Notebook: a 70-residue minibinder against a polymerase beta nucleotidyltransferase domain

Target, the polymerase beta nucleotidyltransferase domain-containing protein from the PVC group: MVKFVTERENEILQGVIKILKKDLAPRRIILFGSRAKGKFQKGSDFDFAVDLKKPDFNIERKIKEKIEAISGLYGVDVVYLKSVDEGFRKIVQKTGKVIYER
Starting minibinder: MSELLRRFPNSRGLRAFYDAVRYIRRYPPDSEELRKILEDGEEFLEEAEDDEEAERILIRIARKLARALA

Predicted starting complex, target first:
Amino acid sequence: MVKFVTERENEILQGVIKILKKDLAPRRIILFGSRAKGKFQKGSDFDFAVDLKKPDFNIERKIKEKIEAISGLYGVDVVYLKSVDEGFRKIVQKTGKVIYER
Amino acid sequence: MSELLRRFPNSRGLRAFYDAVRYIRRYPPDSEELRKILEDGEEFLEEAEDDEEAERILIRIARKLARALA
């Protein structure tokens, strides 16, 4: 079954991808969690992962601020796969969807 | 007039939210961030099934507005 993303949700998705590409230059961006599984409620958080170590605190803070400026009431999380435990990384890689790759 | 106020007539948070929406509609801000928070909030509240969910949404709106206005 194909689920449709609303125009608002697509705006958030594309905006976050743009911010992450500009500020972190990752090789891949993965969408995971409920939205990757296709069984999500309207308003569910966006869970993004990048294949990088967690950046410096000031860089991470500025990225969070940029995301909040566009996300409205939607929750957005960014996970740094090289800074999480192996078990969680494998789950994200197995169940996530690659939404950007250079 | 919101159907939510009929369902939850004693919610001071809902009254405050719809007062803010009415104010913003009369005096539109230049801030797209504020508009997005309120528009999303209205949509989320329309779909709330009970007053606990509505209250969680209102708290989330209040936190986002406070940050955006600081």
């Amino acid at each position: 079954m194909v689920k449709f993303v609303t125009e608002r949700e697509n705006e958030i998705l594309q905006g976050v991808i743009k911010i992450l590409k500009k500020d972190l230059a990752p090789r891949r961006i993965i969408l995971f969690g409920s939205r990757a599984k296709g069984k999500f409620q309207k308003g569910s958080d966006f869970d993004f992962a990048v294949d990088l170590k967690k950046p410096d605190f000031n860089i991470e803070r500025k990225i969070k601020e940029k995301i909040e400026a566009i996300s409205g009431l939607y929750g957005v999380d960014v996970v740094y796969l090289k800074s999480v435990d192996e078990g969680f990384r494998k789950i994200v890689q197995k169940t996530g969807k690659v939404i950007y790759e250079r | 007039m919101s159907e939510l106020l009929r369902r939850f007539p004693n919610s001071r948070g809902l009254r405050a939210f719809y007062d803010a929406v009415r104010y913003i509609r009369r005096y539109p801000p230049d801030s797209e961030e504020l508009r997005k928070i309120l528009e999303d909030g209205e949509e989320f509240l329309e779909e709330a099934e009970d007053d606990e969910e509505a209250e969680r949404i209102l708290i989330r709106i209040a936190r986002k507005l406070a940050r955006a206005l600081a």

The site on the target had two faces. One was helical, made of R8 and E11 from one helix and E68, A69 and I70 from another. The other was made of loops: K42, G43 and D45 in one stretch, and S71, G72, L73, Y74 and G75 in the next. It therefore offered charges of both signs, a greasy patch around L73 and Y74, and exposed loop backbone.

The binder met it with its third and fourth helices. On helix 3, E33 lay against target A69, K36 sat between target R8 and E11, and I37 lay on G72. D40 paired with R8 and hydrogen-bonded to the backbone of L73, F44 covered G43, L73 and Y74, and E43 and E47 both paired with K42. On helix 4, R60, I61 and K64 gathered around L73, while R67 paired with E68. All structures and binding outcomes here were computed by a model, not measured in a laboratory.

The first variant combined I37->Y with E43->V. It was predicted to be severely damaging, and the running best stayed as it was. I37 had rested on the target's G72, and E43 had paired with K42. The model no longer placed the binder reliably, so the new contacts could not be read. Tyrosine's extra bulk against G72 may have been a problem, but the pair was not separated.

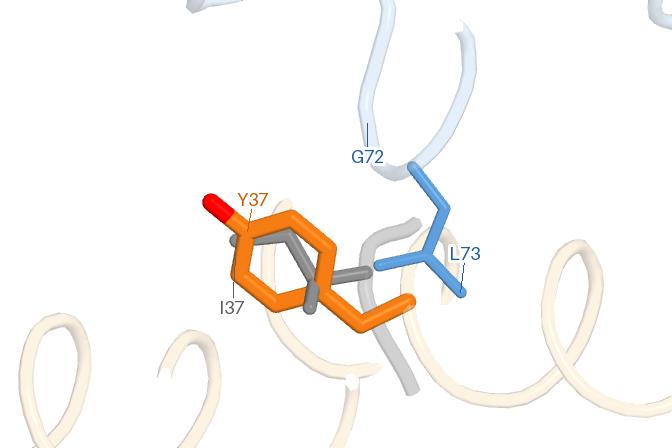
Close-up of I37->Y near target residues G72 and L73, with the old side chain in gray, the new one in orange and the target in blue. These views use one predicted model apiece and draw its polar contacts as dashes; a bond that most other predictions lack is treated as absent in the text.

Next came E43->Q together with I61->M. The pair was predicted to be tolerated, with no real change in binding, and was not carried forward. Q43 lost the salt bridge to the target's K42 and kept only a faint touch, while M61 still covered L73 as I61 had. The binder's E47 remained available to K42, which may be why losing one charge cost so little.

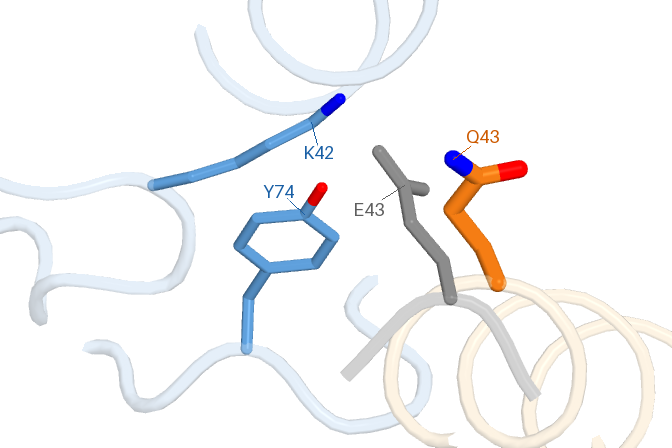
Close-up of E43->Q, with target residues K42 and Y74 drawn.

The third variant carried E33->Y and E47->Y. It was expected to bind about as well as the running best, which was kept. Y33 still lay on the target's A69 and added contact and a hydrogen bond with E68, while Y47 gave up E47's salt bridge to K42. A gain at one end may have offset a loss at the other, though the two were never tested apart.

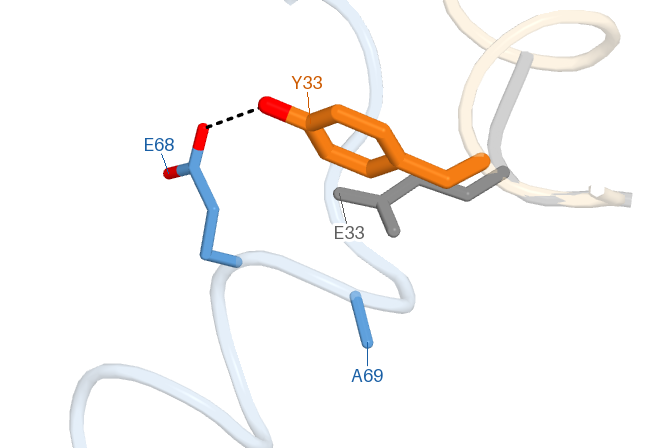
Close-up of E33->Y, with target residues E68 and A69 drawn.

F44->W was then tried alone. It was expected to be a stronger binder, and W44 entered the running best. Both side chains covered the same target residues, G43, L73 and Y74, so the list of partners does not explain the gain. Tryptophan's larger aromatic surface probably covered this greasy patch more fully. Nearby, the binder's E33 now sat close to E68, a like charge.

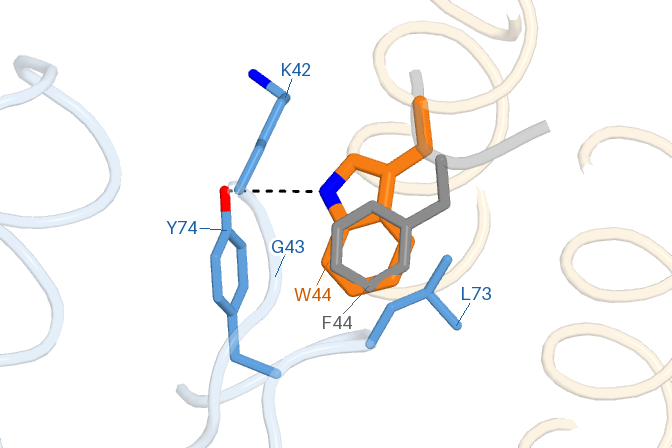
Close-up of F44->W, with target residues K42, G43, L73 and Y74 drawn.

D50->S changed a loop residue at the end of helix 3. It was predicted to be tolerated, with binding essentially unchanged, and D50 was retained. Neither the aspartate nor the serine had a steady contact with the target, which fits the flat result.

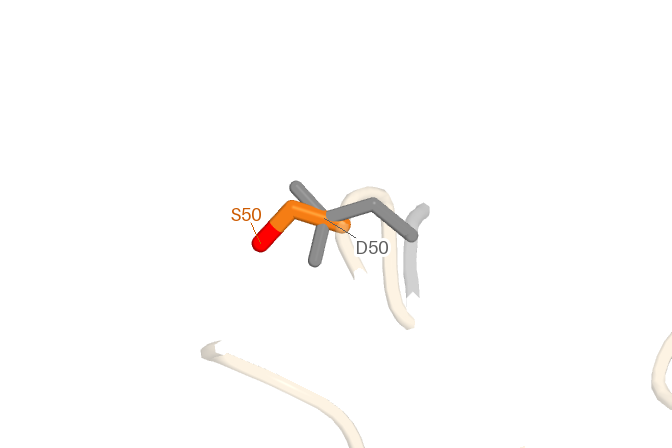
Close-up of D50->S, where no target residue is close enough to be drawn.

The following variant paired I37->M with D40->N. It was expected to hurt binding badly, and the running best was unchanged. I37 had rested on the target's G72; D40 had paired with R8, hydrogen-bonded to the backbone of L73 and lain against L73 and Y74. No trustworthy placement came back for the variant. Asparagine has no negative charge to offer R8, a likely part of the trouble, but methionine's share was unclear.

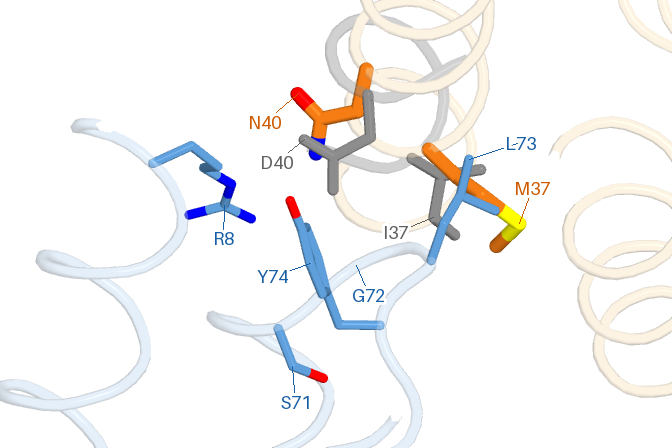
Close-up of I37->M and D40->N, with target residues R8, S71, G72, L73 and Y74 drawn.

E33->F and K64->N were tested together. The variant was expected to be a weaker binder, by a clear but not extreme margin, and was set aside. F33 kept contact with the target's E68 but lost A69. N64 still lay on L73 but lost K64's hydrogen bond to the backbone of G72. Both positions gave something up, and the contacts do not say which mattered more.

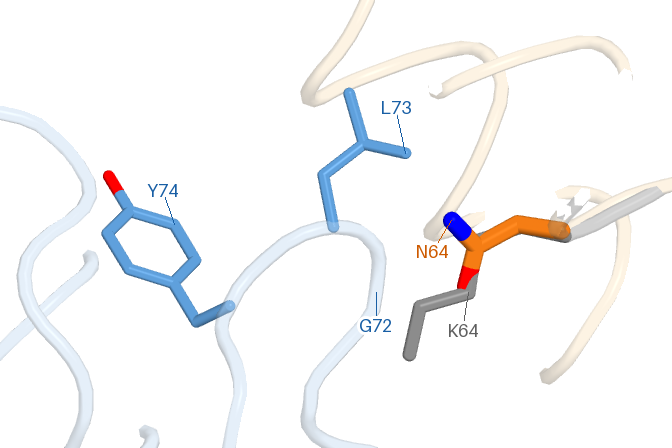
Close-up of K64->N, with target residues G72, L73 and Y74 drawn.

D40->Y tested position 40 alone. It was predicted to be severely damaging, and D40 stayed. The aspartate had held the target's R8 through a salt bridge and the backbone of L73 through a hydrogen bond, and the model could not settle the tyrosine variant at the site. Tyrosine is bulkier and lacks the negative charge that suited R8.

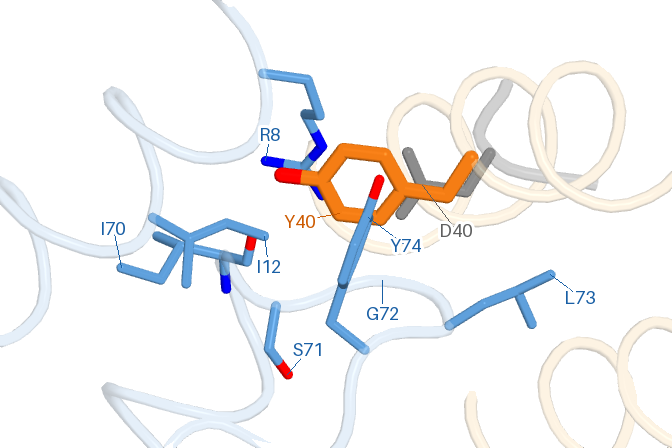
Close-up of D40->Y, laid onto the earlier design's pose, with target residues R8, I12, I70, S71, G72, L73 and Y74 drawn.

The next variant joined K36->Y, on helix 3, to E52->A, on helix 4. It was predicted to be advantageous, and both mutations were carried forward. K36 had made a salt bridge with the target's E11 but sat near the like charge of R8. Y36 lay across R8, E11 and I70 and hydrogen-bonded to E11. Trading a charge for an aromatic ring probably eased the repulsion and added surface. Position 52 had no steady contact before or after, so any part it played is not visible.

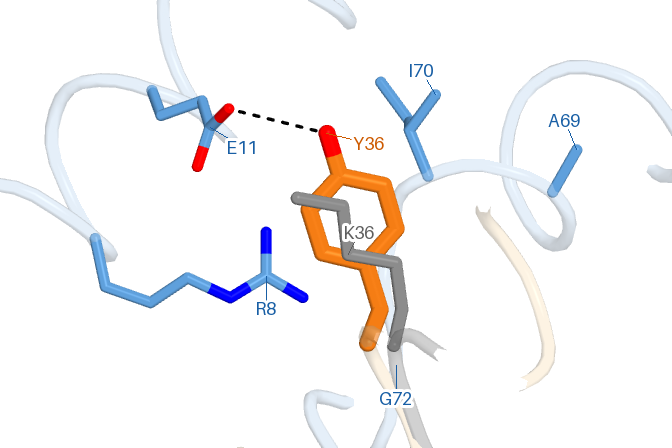
Close-up of K36->Y, with target residues R8, E11, A69, I70 and G72 drawn.

W44->N was then combined with I57->H. The variant was expected to be a far weaker binder, and the running best was kept. W44 had covered the target's G43, L73 and Y74, while I57 had only grazed L73. The placement was lost. Asparagine is small and polar, a poor substitute for a large aromatic on a greasy patch, so it is the likelier cause, though the pair leaves this unproven.

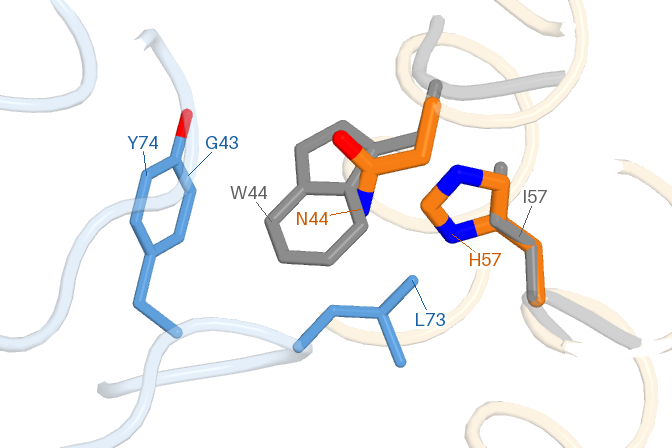
Close-up of W44->N and I57->H, laid onto the earlier design's pose, with target residues G43, L73 and Y74 drawn.

P28->Y, in the loop before helix 3, was paired with E33->Q. The pair was expected to help, and both mutations joined the running best. Neither P28 nor Y28 held a steady contact with the target. E33 had lain against E68 and A69, and Q33 kept only A69. Removing a negative charge beside E68 may have relieved repulsion, but the contacts cannot rule out a contribution from Y28. The gain came even though K64 lost its hydrogen bond to the backbone of G72.

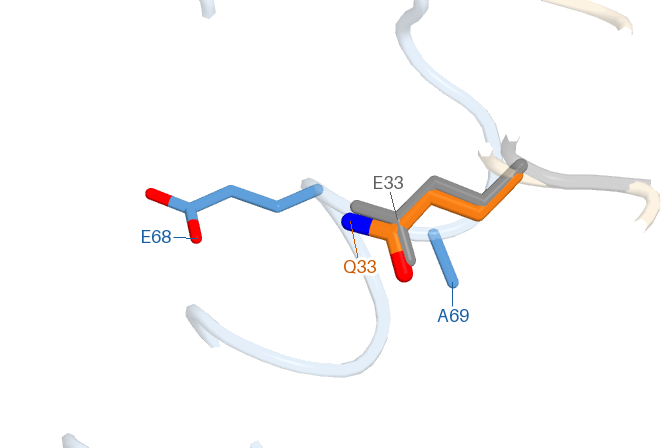
Close-up of E33->Q, with target residues E68 and A69 drawn.

G41->A was made alone on helix 3. It was predicted to be tolerated, neither better nor worse to any useful degree, and G41 was kept. Glycine and alanine both only grazed the target's L73. Elsewhere R60 gained a salt bridge with D45 but no longer lay on L73, and K64 gained a hydrogen bond to the backbone of Y74. These shifts seemed to balance out.

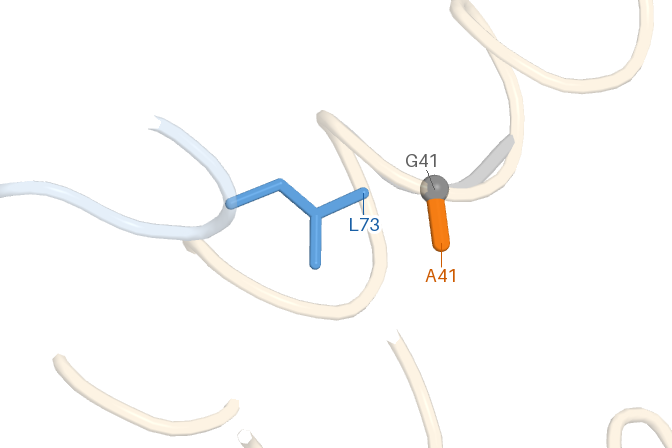
Close-up of G41->A, with target residue L73 drawn.

W44->Y returned to position 44, now by itself. It was predicted to be severely damaging, and W44 remained. The tryptophan had covered the target's G43, L73 and Y74; with tyrosine the model found no dependable placement. Phenylalanine had served here in the starting design, so an aromatic ring alone was not enough. Tyrosine's polar hydroxyl may have been unwelcome in this greasy spot.

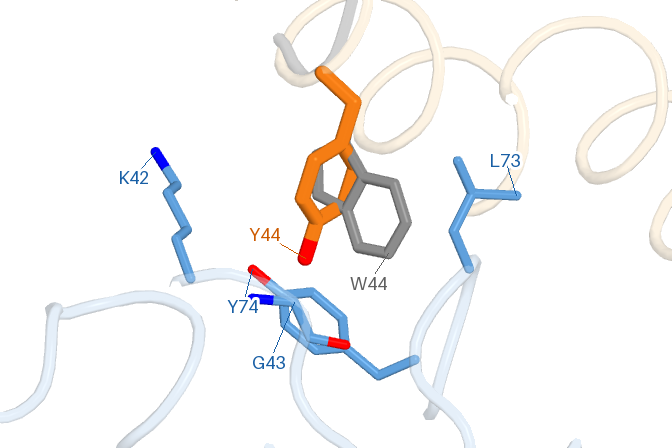
Close-up of W44->Y, laid onto the earlier design's pose, with target residues K42, G43, L73 and Y74 drawn.

D40->N was next made on its own. It was expected to hurt binding badly, and D40 was kept. This time the contacts could be read: N40 still hydrogen-bonded to the backbone of the target's L73 and lay on L73 and Y74, but the salt bridge to R8 was gone. Y36 also lost its contacts with E11. With so much else preserved, the missing negative charge is the most plausible reason.

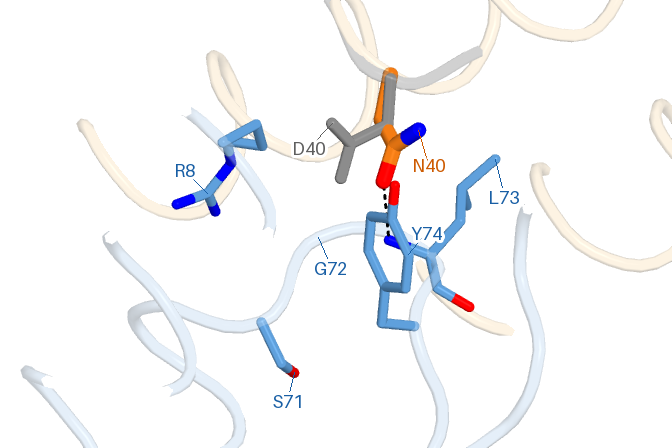
Close-up of D40->N, with target residues R8, S71, G72, L73 and Y74 drawn.

Q33->A and R60->G were tried together. The variant was expected to be a weaker binder, a clear loss, and was not adopted. A33 still lay on the target's A69. R60 had hydrogen-bonded to the backbone of L73 and covered its side chain, whereas G60 scarcely reached it. Glycine has no side chain to do that work, so R60->G is the more likely cause, though it was not isolated.

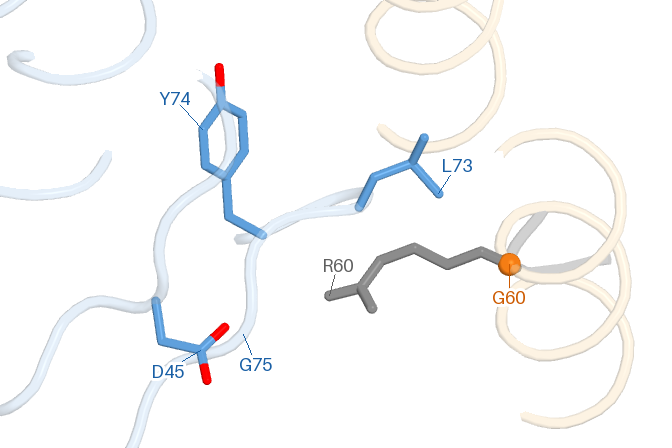
Close-up of R60->G, with target residues D45, L73, Y74 and G75 drawn.

The last variant put E39->N with G41->A. It was predicted to be tolerated, with binding about level, and the running best stood. Position 39 had no steady contact with the target in either form, and A41 grazed L73 just as G41 had. R60 again exchanged its packing on L73 for a salt bridge with D45, without visible benefit.

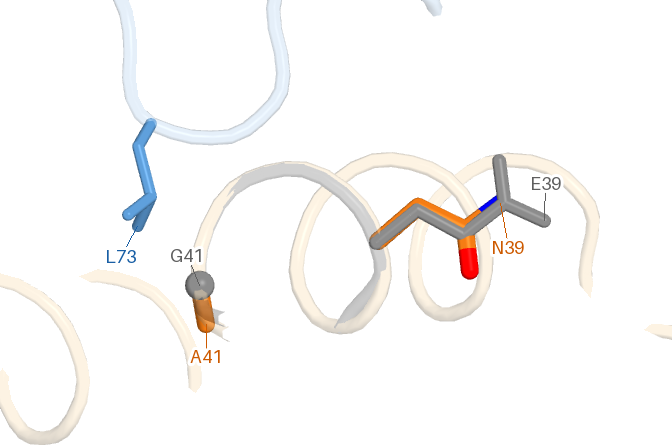
Close-up of E39->N and G41->A, with target residue L73 drawn.

The overall best was therefore the running best set by P28->Y with E33->Q, which also carried F44->W, K36->Y and E52->A. It was predicted to bind far better than the starting design.

Final design: MSELLRRFPNSRGLRAFYDAVRYIRRYYPDSEQLRYILEDGEEWLEEAEDDAEAERILIRIARKLARALA

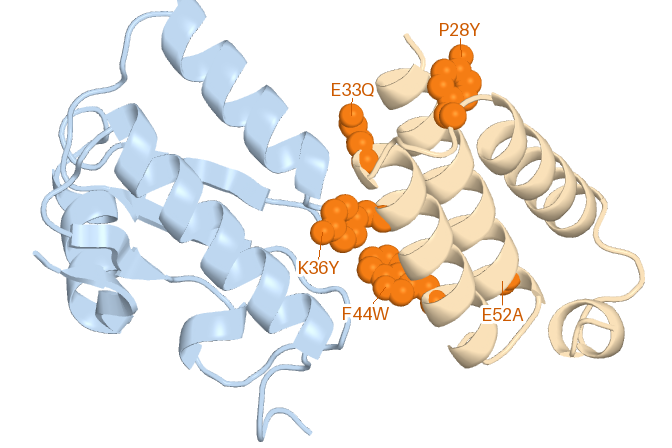
The whole final complex, with the target in pale blue, the binder in pale orange and the side chains that differ from the start as orange spheres.

Taken together, the predictions favor a binder that anchors on the target's R8 and on the loop around L73 and Y74. Position 40 wants aspartate: asparagine alone, though it kept the hydrogen bond to L73, was predicted to cost a great deal. Position 44 wants a large, nonpolar aromatic, with tryptophan favored over phenylalanine and tyrosine best avoided. Position 36 appears to suit tyrosine, which reaches R8, E11 and I70 without setting a positive charge beside R8.

Other lessons are softer, because the mutations came in pairs. Isoleucine at 37 is the safe choice over G72, since both replacements fell in failed pairs, one of them alongside the harmful D40->N. Glutamine at 33 looks better than an acid facing E68, but being neutral is no guarantee, as the phenylalanine pair showed. A long side chain at 60 that can reach the backbone of L73 seems worth keeping. E43 and E47 both suit K42, yet either could be replaced at little predicted cost while the other remained; losing both was never tested.